# An antibody Fv against an S24 family peptidase

The starting design is an antibody Fv that sits across the strands and neighboring loops of an S24 family peptidase from a Gammaproteobacteria bacterium, possibly a single domain of it. Structures and outcomes here are all computed by modelling the interface, and none is measured.

Target sequence: MDGCANNEPYALQVTDSSMEPEFPKGCVIISEPNGVLENGCYVIGSDGGELVFRQLLIDDRGWRLHALQGDHADIPIDGPEAIRGRVVQRAGKSRKDRKAYL

Starting design: VH: EVQLVQSGAEVKKPGASVKVSCKASGYTFTDYYISWVRQAPGQRLEWMGYINPKSGETKYNEKFTGRVTITRDTSASTAYMELSSLRSEDTAVYYCARPGRGGGTELSHYFAYWGQGTLVTVSS VL: DIQMTQSPSSLSASVGDRVTITCRASQDVLDLLNWYQQKPGKAPKLLLYYASYLRSGVPSRFSGSGSGTDYTLTISSLQPEDFATYFCQQSFEFPLTFGGGTKVEIK

This is the structural model for those sequences.
């Protein structure tokens, strides 16, 4: 039974600039698979089977995945099923670079 | 319950090879990497390498390059580590360990589950 | 390879003491630092991962802190079952590397 393991937080390294300046390329983020989803939180989502790191926007138009850099189109999604986890921490080289997202 | 059960202790002579097995149960074998880690008497733990049981892909610590081979049999939910050209300094307890499941990178190598260990003694 | 240096290598303490163990990495490991407890003849047990995440079932007297290159394991009130060797391990880059350990002995 994989129930206990399915809730484990997991770390990812940010590989591009799409979420700068808040998430610089090369930083490490920690995601919780069952984290609470709300407008403006940061998430790991699925787009066409590929993982993407974006800001979740939820409003009257629905749910969409938003890059902080303006040169990326929003990705509309049907709801929470496309979300693989909520980003809860950014790690950096010093304590002041570490940030929690709760 | 997740369990990793290893094969029994072995005594080998220098120049021989040893193959240690690690049978997994209580989870989907192909969903998690398996690492091998050894501990010589009074020494720190040394990571030897891993296998991705789904693909069979491996990564090895360069300290063991050419001497270690990690394999798996998915139908038996079992991983194997073979160490060749044994030397007396290879006397150690060898562990298999299962890291946490990563969401998209190899950054989840904290070892939540460990086998009981297999003592390999190399003496002439 | 990332070298992991623990201090102290051993310490003596009494039940109820606060115990602090440090781990220094030779380069930033970006919170990808894990802590284990090992008793003689036994496999290691994971206590904490990602610097400060407590594994389910581990008592709350164990905590982790630090960032960058410097990390700390704290036991707030030492219990009889806590006499063991503790070691850190980085999971930021391969090869994965472990600290030399800190043996906590009864005073």
């Amino acid at each position: 039974m994989d129930g206990c393991a399915n809730n484990e937080p997991y770390a990812l390294q940010v590989t591009d600039s799409s979420m700068e300046p808040e998430f610089p390329k090369g930083c490490v983020i920690i995601s919780e698979p069952n984290g609470v989803l709300e407008n403006g939180c940061y998430v790991i989502g699925s787009d066409g089977g590929e993982l993407v790191f974006r800001q979740l926007l939820i409003d009257d138009r629905g749910w969409r995945l938003h890059a902080l850099q303006g040169d990326h189109a929003d990705i509309p999604i049907d709801g929470p099923e496309a979300i693989r986890g909520r980003v809860v921490q950014r790690a950096g080289k010093s304590r002041k670079d570490r940030k929690a997202y709760l | 319950e997740v369990q990793l059960v290893q094969s029994g202790a072995e005594v080998k002579k220098p120049g021989a090879s040893v193959k240690v097995s690690c049978k997994a149960s209580g989870y989907t074998f192909t969903d998690y990497y398996i690492s091998w880690v050894r501990q010589a008497p009074g020494q720190r733990l040394e990571w030897m390498g891993y296998i991705n049981p789904k693909s069979g892909e491996t990564k090895y610590n360069e300290k063991f390059t050419g001497r270690v081979t990690i394999t798996r049999d998915t139908s038996a939910s079992t991983a194997y580590m073979e160490l060749s050209s044994l030397r007396s300094e290879d006397t150690a307890v060898y562990y298999c360990a299962r890291p946490g499941r990563g969401g998209g990178t190899e950054l989840s190598h904290y070892f939540a589950y460990w086998g009981q260990g297999t003592l390999v003694t190399v003496s002439s | 390879d990332i070298q992991m240096t623990q201090s102290p290598s051993s310490l003596s303490a009494s039940v109820g003491d606060r115990v602090t163990i440090t781990c220094r990495a030779s380069q930033d490991v970006l919170d990808l630092l894990n802590w284990y407890q090992q008793k003689p003849g036994k496999a290691p047990k994971l206590l904490l991962y990602y610097a400060s995440y407590l594994r389910s079932g581990v008592p709350s007297r164990f905590s982790g802190s630090g960032s960058g290159t410097d990390y700390t394991l704290t036991i707030s009130s030492l219990q009889p079952e806590d006499f063991a060797t503790y070691f850190c391990q980085q999971s930021f880059e391969f090869p994965l590397t472990f600290g030399g350990g800190t043996k906590v002995e009864i005073k």

Numbering runs sequentially along each chain, without an antibody scheme. In CDR-H3, heavy L107 lies against target A11, L12 and Q13. Light Y49, Y50 and Y53 cover target P9 to A11 and I30, while CDR-L1 reaches target V28, Q89, A91 to K93 and R98. Each trial is compared with the working design, the best so far.

## CDR-L1 and the surrounding loops

What comes of T to D at heavy position 105, L to F at light 30 and S to G at light 91?

The calculation favors the set, and it becomes the working design. Light F30 keeps the leucine's contacts with target V28, G92 and K93 and adds A91, suggesting that a ring covers this patch better. Heavy D105 only grazes target L12, and light 91 stays out of contact. Heavy R101 and L107 gain hydrogen bonds to the target backbone, and heavy E106 meets target Y10, while light G66 loses its bond to target R98. No single substitution can take the credit.

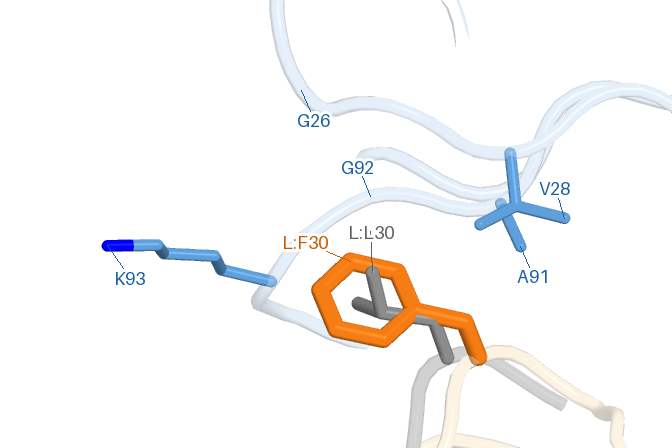
Light L30F beside target V28, A91, G92 and K93, with the old side chain gray, the new one orange and target residues blue. These views use one predicted model apiece and draw its polar contacts as dashes; some don't hold up in repeat predictions, and the text doesn't count them.

How does the design take Y to H at heavy position 27, F to Y at light 30 and D to K at light 31?

It ranks far lower, and the model cannot place it reliably. Light D31 has a hydrogen bond to target Q89 and a salt bridge to R98, so a lysine facing that arginine is a plausible cause. Heavy Y27 only brushes target D2.

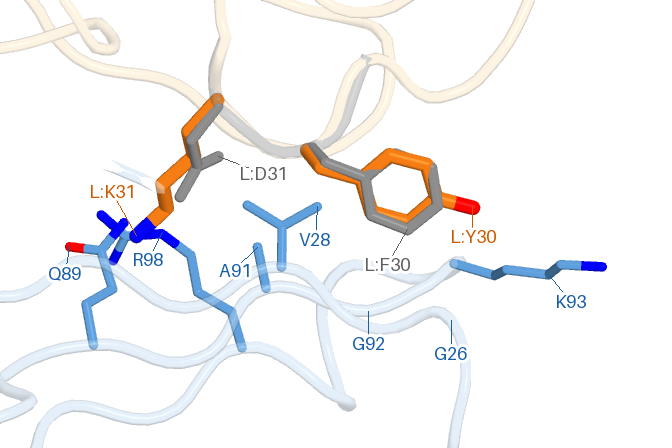
Light F30Y and D31K, laid onto the earlier pose, near target V28, Q89, A91 and R98.

## CDR-L2 and the target's early residues

What about D to Q at heavy position 105 with Y to R at light 53?

The pair is disfavored by the calculation. Light R53 turns a hydrogen bond with target E32 into a salt bridge but gives up the ring's contact with I30, so the charge may not repay the lost nonpolar cover. Heavy Q105 remains marginal, and a hydrogen bond to target E8 passes from heavy Y110 to light Y49.

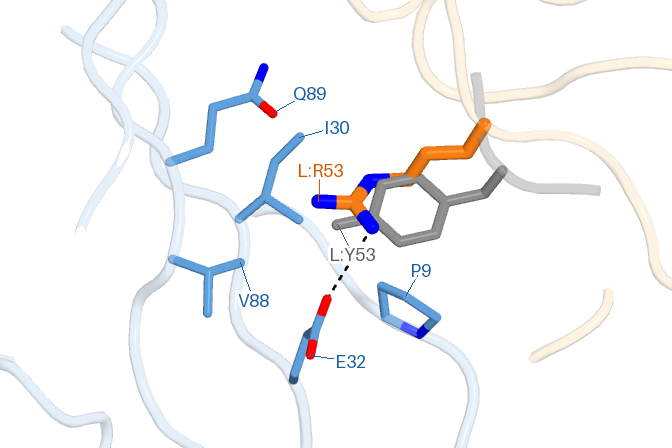
Light Y53R among target P9, I30 and E32.

What follows from R to G at heavy position 101 and Y to R at light 49?

By the model, this design is far less likely to bind. Glycine gives up heavy R101's hydrogen bond to the target E8 backbone and its contacts with E8 and Y10. Light R49 still touches target P9 and adds a salt bridge to E8, apparently too little to compensate.

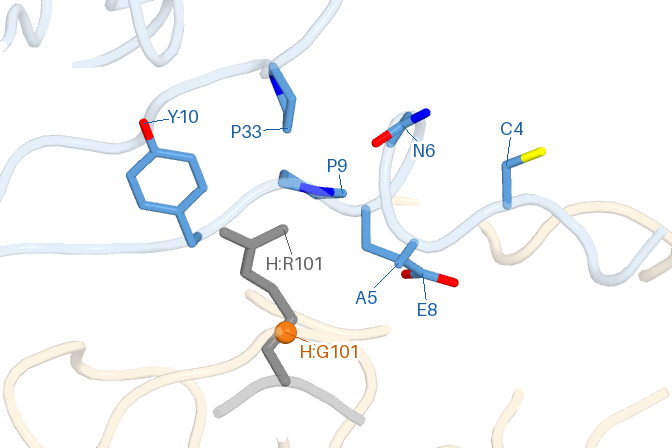
Heavy R101G beside target N6, E8 and Y10.

## The rim and CDR-H3

Does it matter if Y becomes S at heavy position 32, Y becomes L at heavy 113 and D becomes W at light 28?

The effect is predicted to be about neutral, and the working design stays. Light W28 still touches target K93 and adds a hydrogen bond to its backbone, while heavy 32 loses one to the target G3 backbone. Heavy 113 has no lasting contact either way. These changes may cancel, or each may matter little.

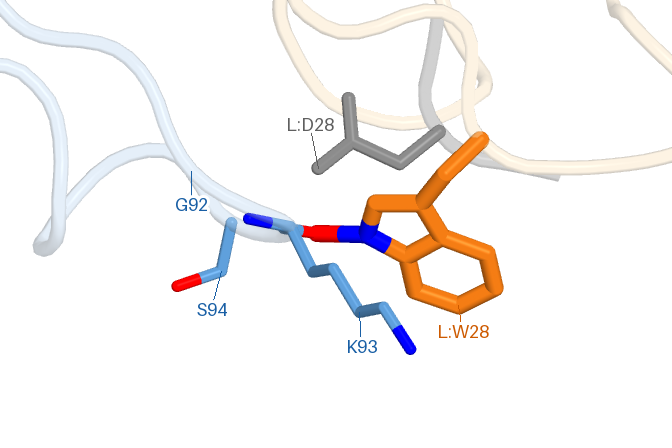
Light D28W next to target G92, K93 and S94.

How do R to M at heavy position 101 and D to R at heavy 105 fare?

They are strongly disfavored by the calculation. Methionine keeps the contact with target Y10, but its side chain cannot donate the arginine's hydrogen bond to the E8 backbone. Heavy R105 only skims target L12, T15 and L51, and the binder shifts. Length alone seems insufficient at heavy 101.

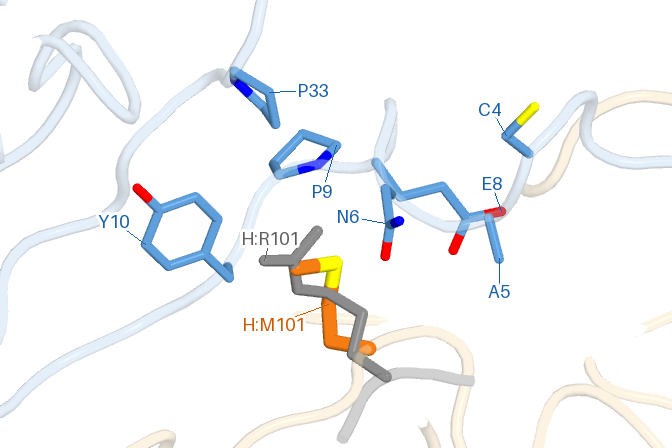
Heavy R101M near target E8 and Y10.

What happens with Y to A at heavy position 33, D to Q at heavy 105 and F to L at light 30?

The design ranks far lower, with no dependable placement. Light 30 loses its ring over target V28 and A91 to K93, though the starting design holds a pose with leucine there. Heavy Y33 has no steady contact and heavy D105 very little, so the contacts do not explain so large a drop.

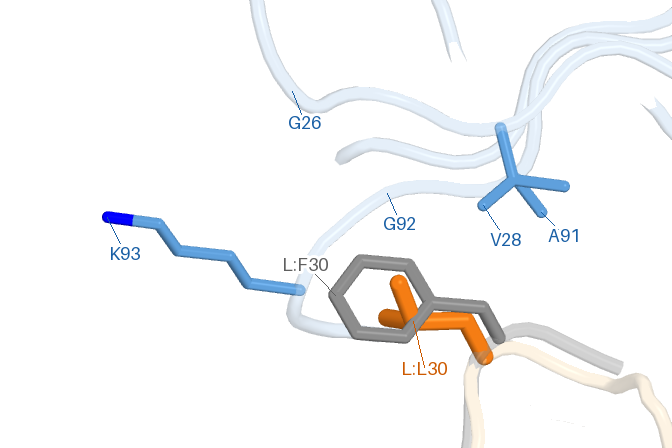
Light F30L at target V28, A91, G92 and K93.

## Light CDR-L1 and the K93 loop

What is the effect of D to T at light position 28 and F to Y at light 30?

The pair is predicted to be beneficial and is carried into the working design. Light T28 still meets target K93, and light Y30 covers the same V28 and A91 to K93 patch. Light D31 rests less closely against target R98 but keeps its salt bridge. The contacts leave the gain unexplained, though tyrosine at light 30 now looks an unlikely cause of its earlier poor showing alongside light K31.

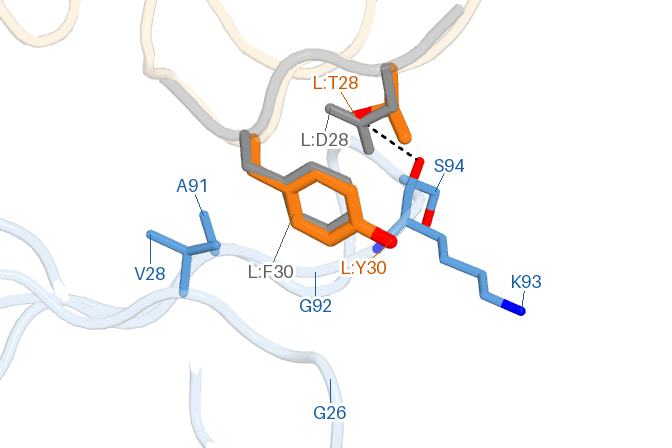
Light F30Y and D28T beside target V28, A91, G92 and K93.

## Charged and aromatic positions across the interface

Where do E to R at heavy position 106 and Y to V at light 53 lead?

The model makes binding far less likely. Heavy R106 keeps target Y10 but loses L12, and the short light V53 keeps target P9 but loses I30 and E32. Heavy R101 also loses its hydrogen bonds to the target N6 and E8 backbone, perhaps disturbed by another positive charge in its loop.

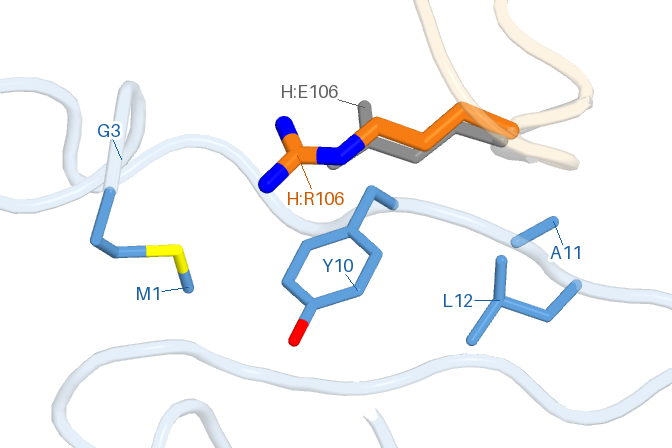
Heavy E106R near target Y10, A11 and L12.

And Y to D at heavy position 32, Y to R at heavy 110 and D to S at light 31?

This combination ranks far lower. Heavy R110, replacing a tyrosine that scarcely reaches target E8, forms salt bridges with target D2 and E8 in a shifted pose. But light S31 loses target Q89, A91 and R98, heavy L107 leaves target L12 and Q13, and heavy D32 makes no steady contact. New charge pairs near the target's N-terminus apparently cannot replace these anchors.

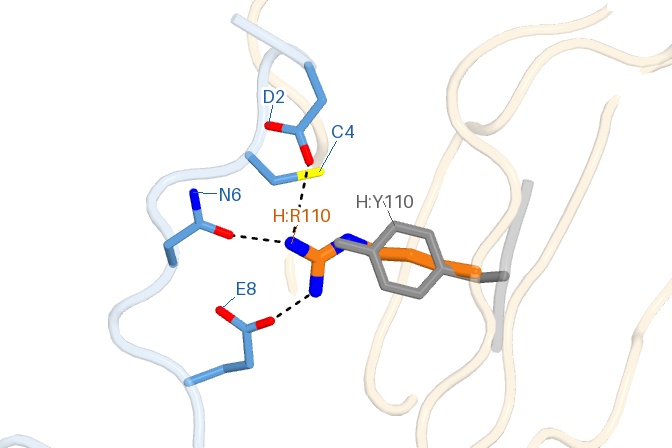
Heavy Y110R with target D2, C4, N6 and E8, the old binder laid onto the new pose.

What do P to A at heavy position 53 and Y to F at light 30 do?

The prediction is roughly neutral, and neither is kept. Heavy 53 stays clear of the target, and light F30 touches the same residues as the tyrosine. The ring therefore seems to matter more than its hydroxyl.

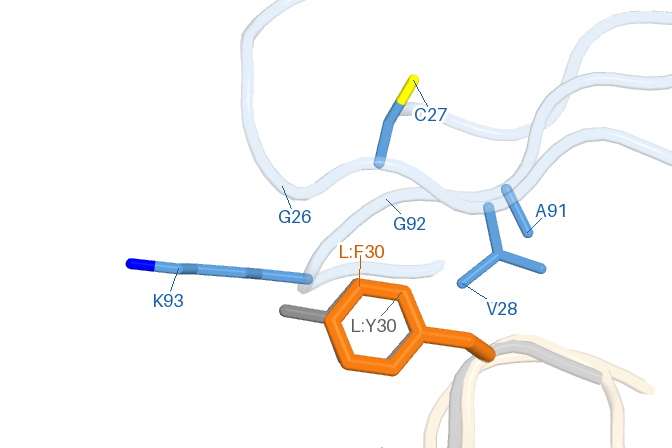
Light Y30F against target V28, A91, G92 and K93.

How does the model treat G to T at heavy position 100, E to V at heavy 106 and Y to R at light 53?

It strongly disfavors them. The binder moves, and heavy V106 trades target Y10 for nonpolar L51 and F53 while keeping L12. Heavy T100 loses the glycine's faint contacts, and light R53 leaves target P9, I30 and E32 for Q89. Heavy D105 gains hydrogen bonds to target T15 but nears the like-charged D16, and heavy R101 loses its bonds to the target N6 and E8 backbone. The new contacts seem a poor exchange.

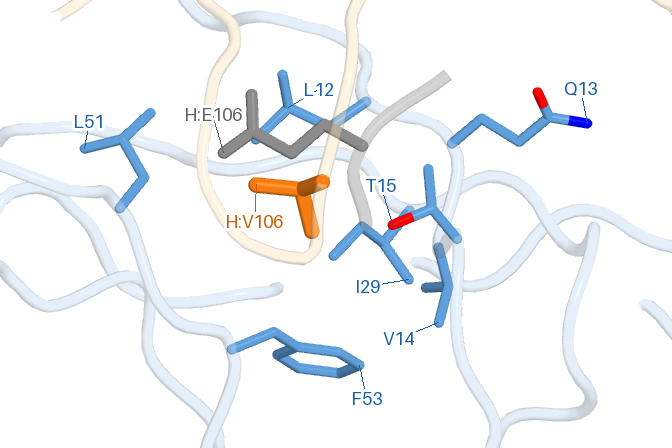
Heavy E106V by target L12, L51 and F53, the old binder laid onto the new pose.

What results from R to Q at heavy position 101 and Y to Q at light 30?

The substitutions are predicted to be highly deleterious. Heavy Q101 keeps target Y10 but loses the backbone hydrogen bonds to A5, N6 and E8. Light Q30 only brushes the patch the ring covers, and the pose shifts. Glutamine seems to supply neither arginine's reach nor a broad, flat face.

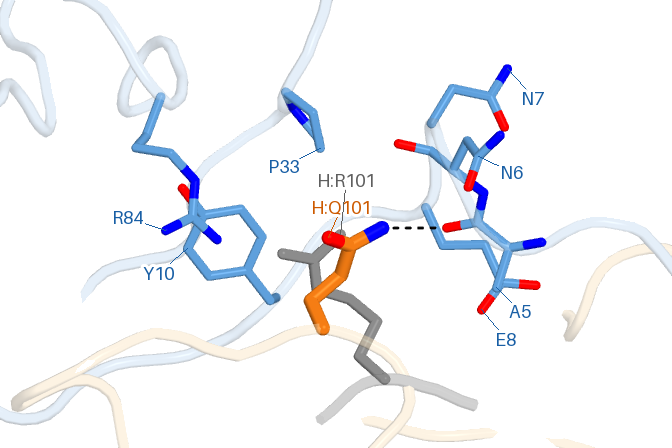
Heavy R101Q near target A5, N6, E8 and Y10.

What about D to R at heavy position 105 with T to E at light 28?

The design ranks far lower. Light E28 touches target K93 as threonine does, without forming a salt bridge, and heavy R105 makes only glancing contacts around target L12. These contacts do not account for the drop. Heavy R105 appears in an earlier disfavored design too, so its charge or bulk is a suspect.

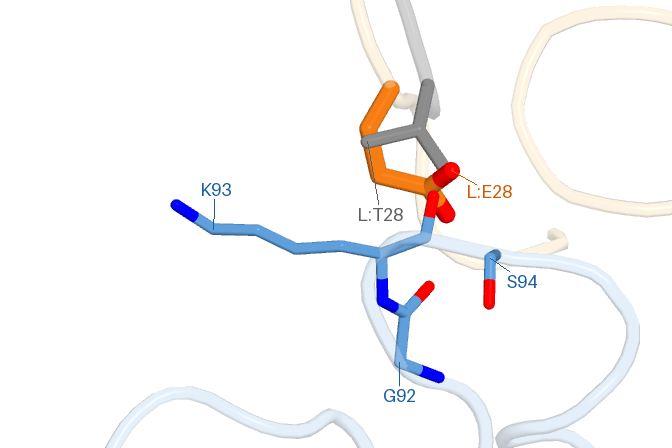
Light T28E beside target G92, K93 and S94.

What comes of D to T at heavy position 105, Y to I at light 49 and Y to Q at light 50?

Binding is modelled as far less likely, and no reliable pose emerges. Light Y49 rests on target P9, while light Y50 covers target Y10, A11 and I30 and hydrogen-bonds to the A11 backbone. Losing both rings is the likelier cause, since the starting design accommodates heavy T105.

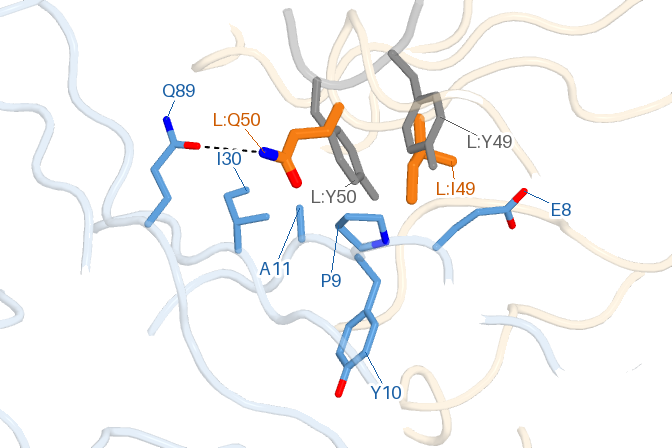
Light Y50Q and Y49I near target P9, Y10, A11 and I30.

## What this target wants

The best design carries heavy D105 and light T28, Y30 and G91. It ranks far higher than the start, with a confidently predicted interface.

Its sequence: VH: EVQLVQSGAEVKKPGASVKVSCKASGYTFTDYYISWVRQAPGQRLEWMGYINPKSGETKYNEKFTGRVTITRDTSASTAYMELSSLRSEDTAVYYCARPGRGGGDELSHYFAYWGQGTLVTVSS VL: DIQMTQSPSSLSASVGDRVTITCRASQTVYDLLNWYQQKPGKAPKLLLYYASYLRSGVPSRFSGSGSGTDYTLTISSLQPEDFATYFCQQGFEFPLTFGGGTKVEIK

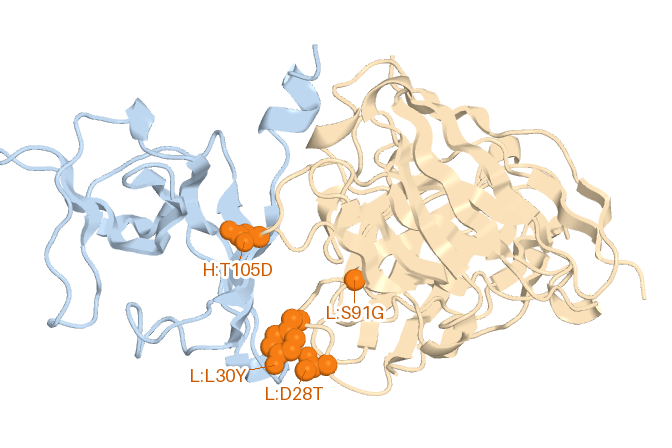
The final complex, with the target pale blue, the binder pale orange and side chains that differ from the start as orange spheres.

Because every trial combines substitutions, preferences at single positions are inferences. On the heavy chain, the predictions favor arginine at 101 to hydrogen-bond with the target backbone at A5, N6 and E8, glutamate at 106 against target Y10 and L12, and aspartate at 105. Heavy L107, never varied, lies along target A11 to Q13.

On the light chain, they favor an aromatic ring at 30 over target V28 and A91 to K93, aspartate at 31 facing target Q89 and R98, and tyrosines at 49, 50 and 53 over target P9 to A11 and I30. Threonine suits light 28, at the rim.

They argue against replacing heavy R101, putting arginine at heavy 105 or 106, removing the acid at light 31, or trading the light-chain rings for smaller or charged side chains, even when a new salt bridge appears.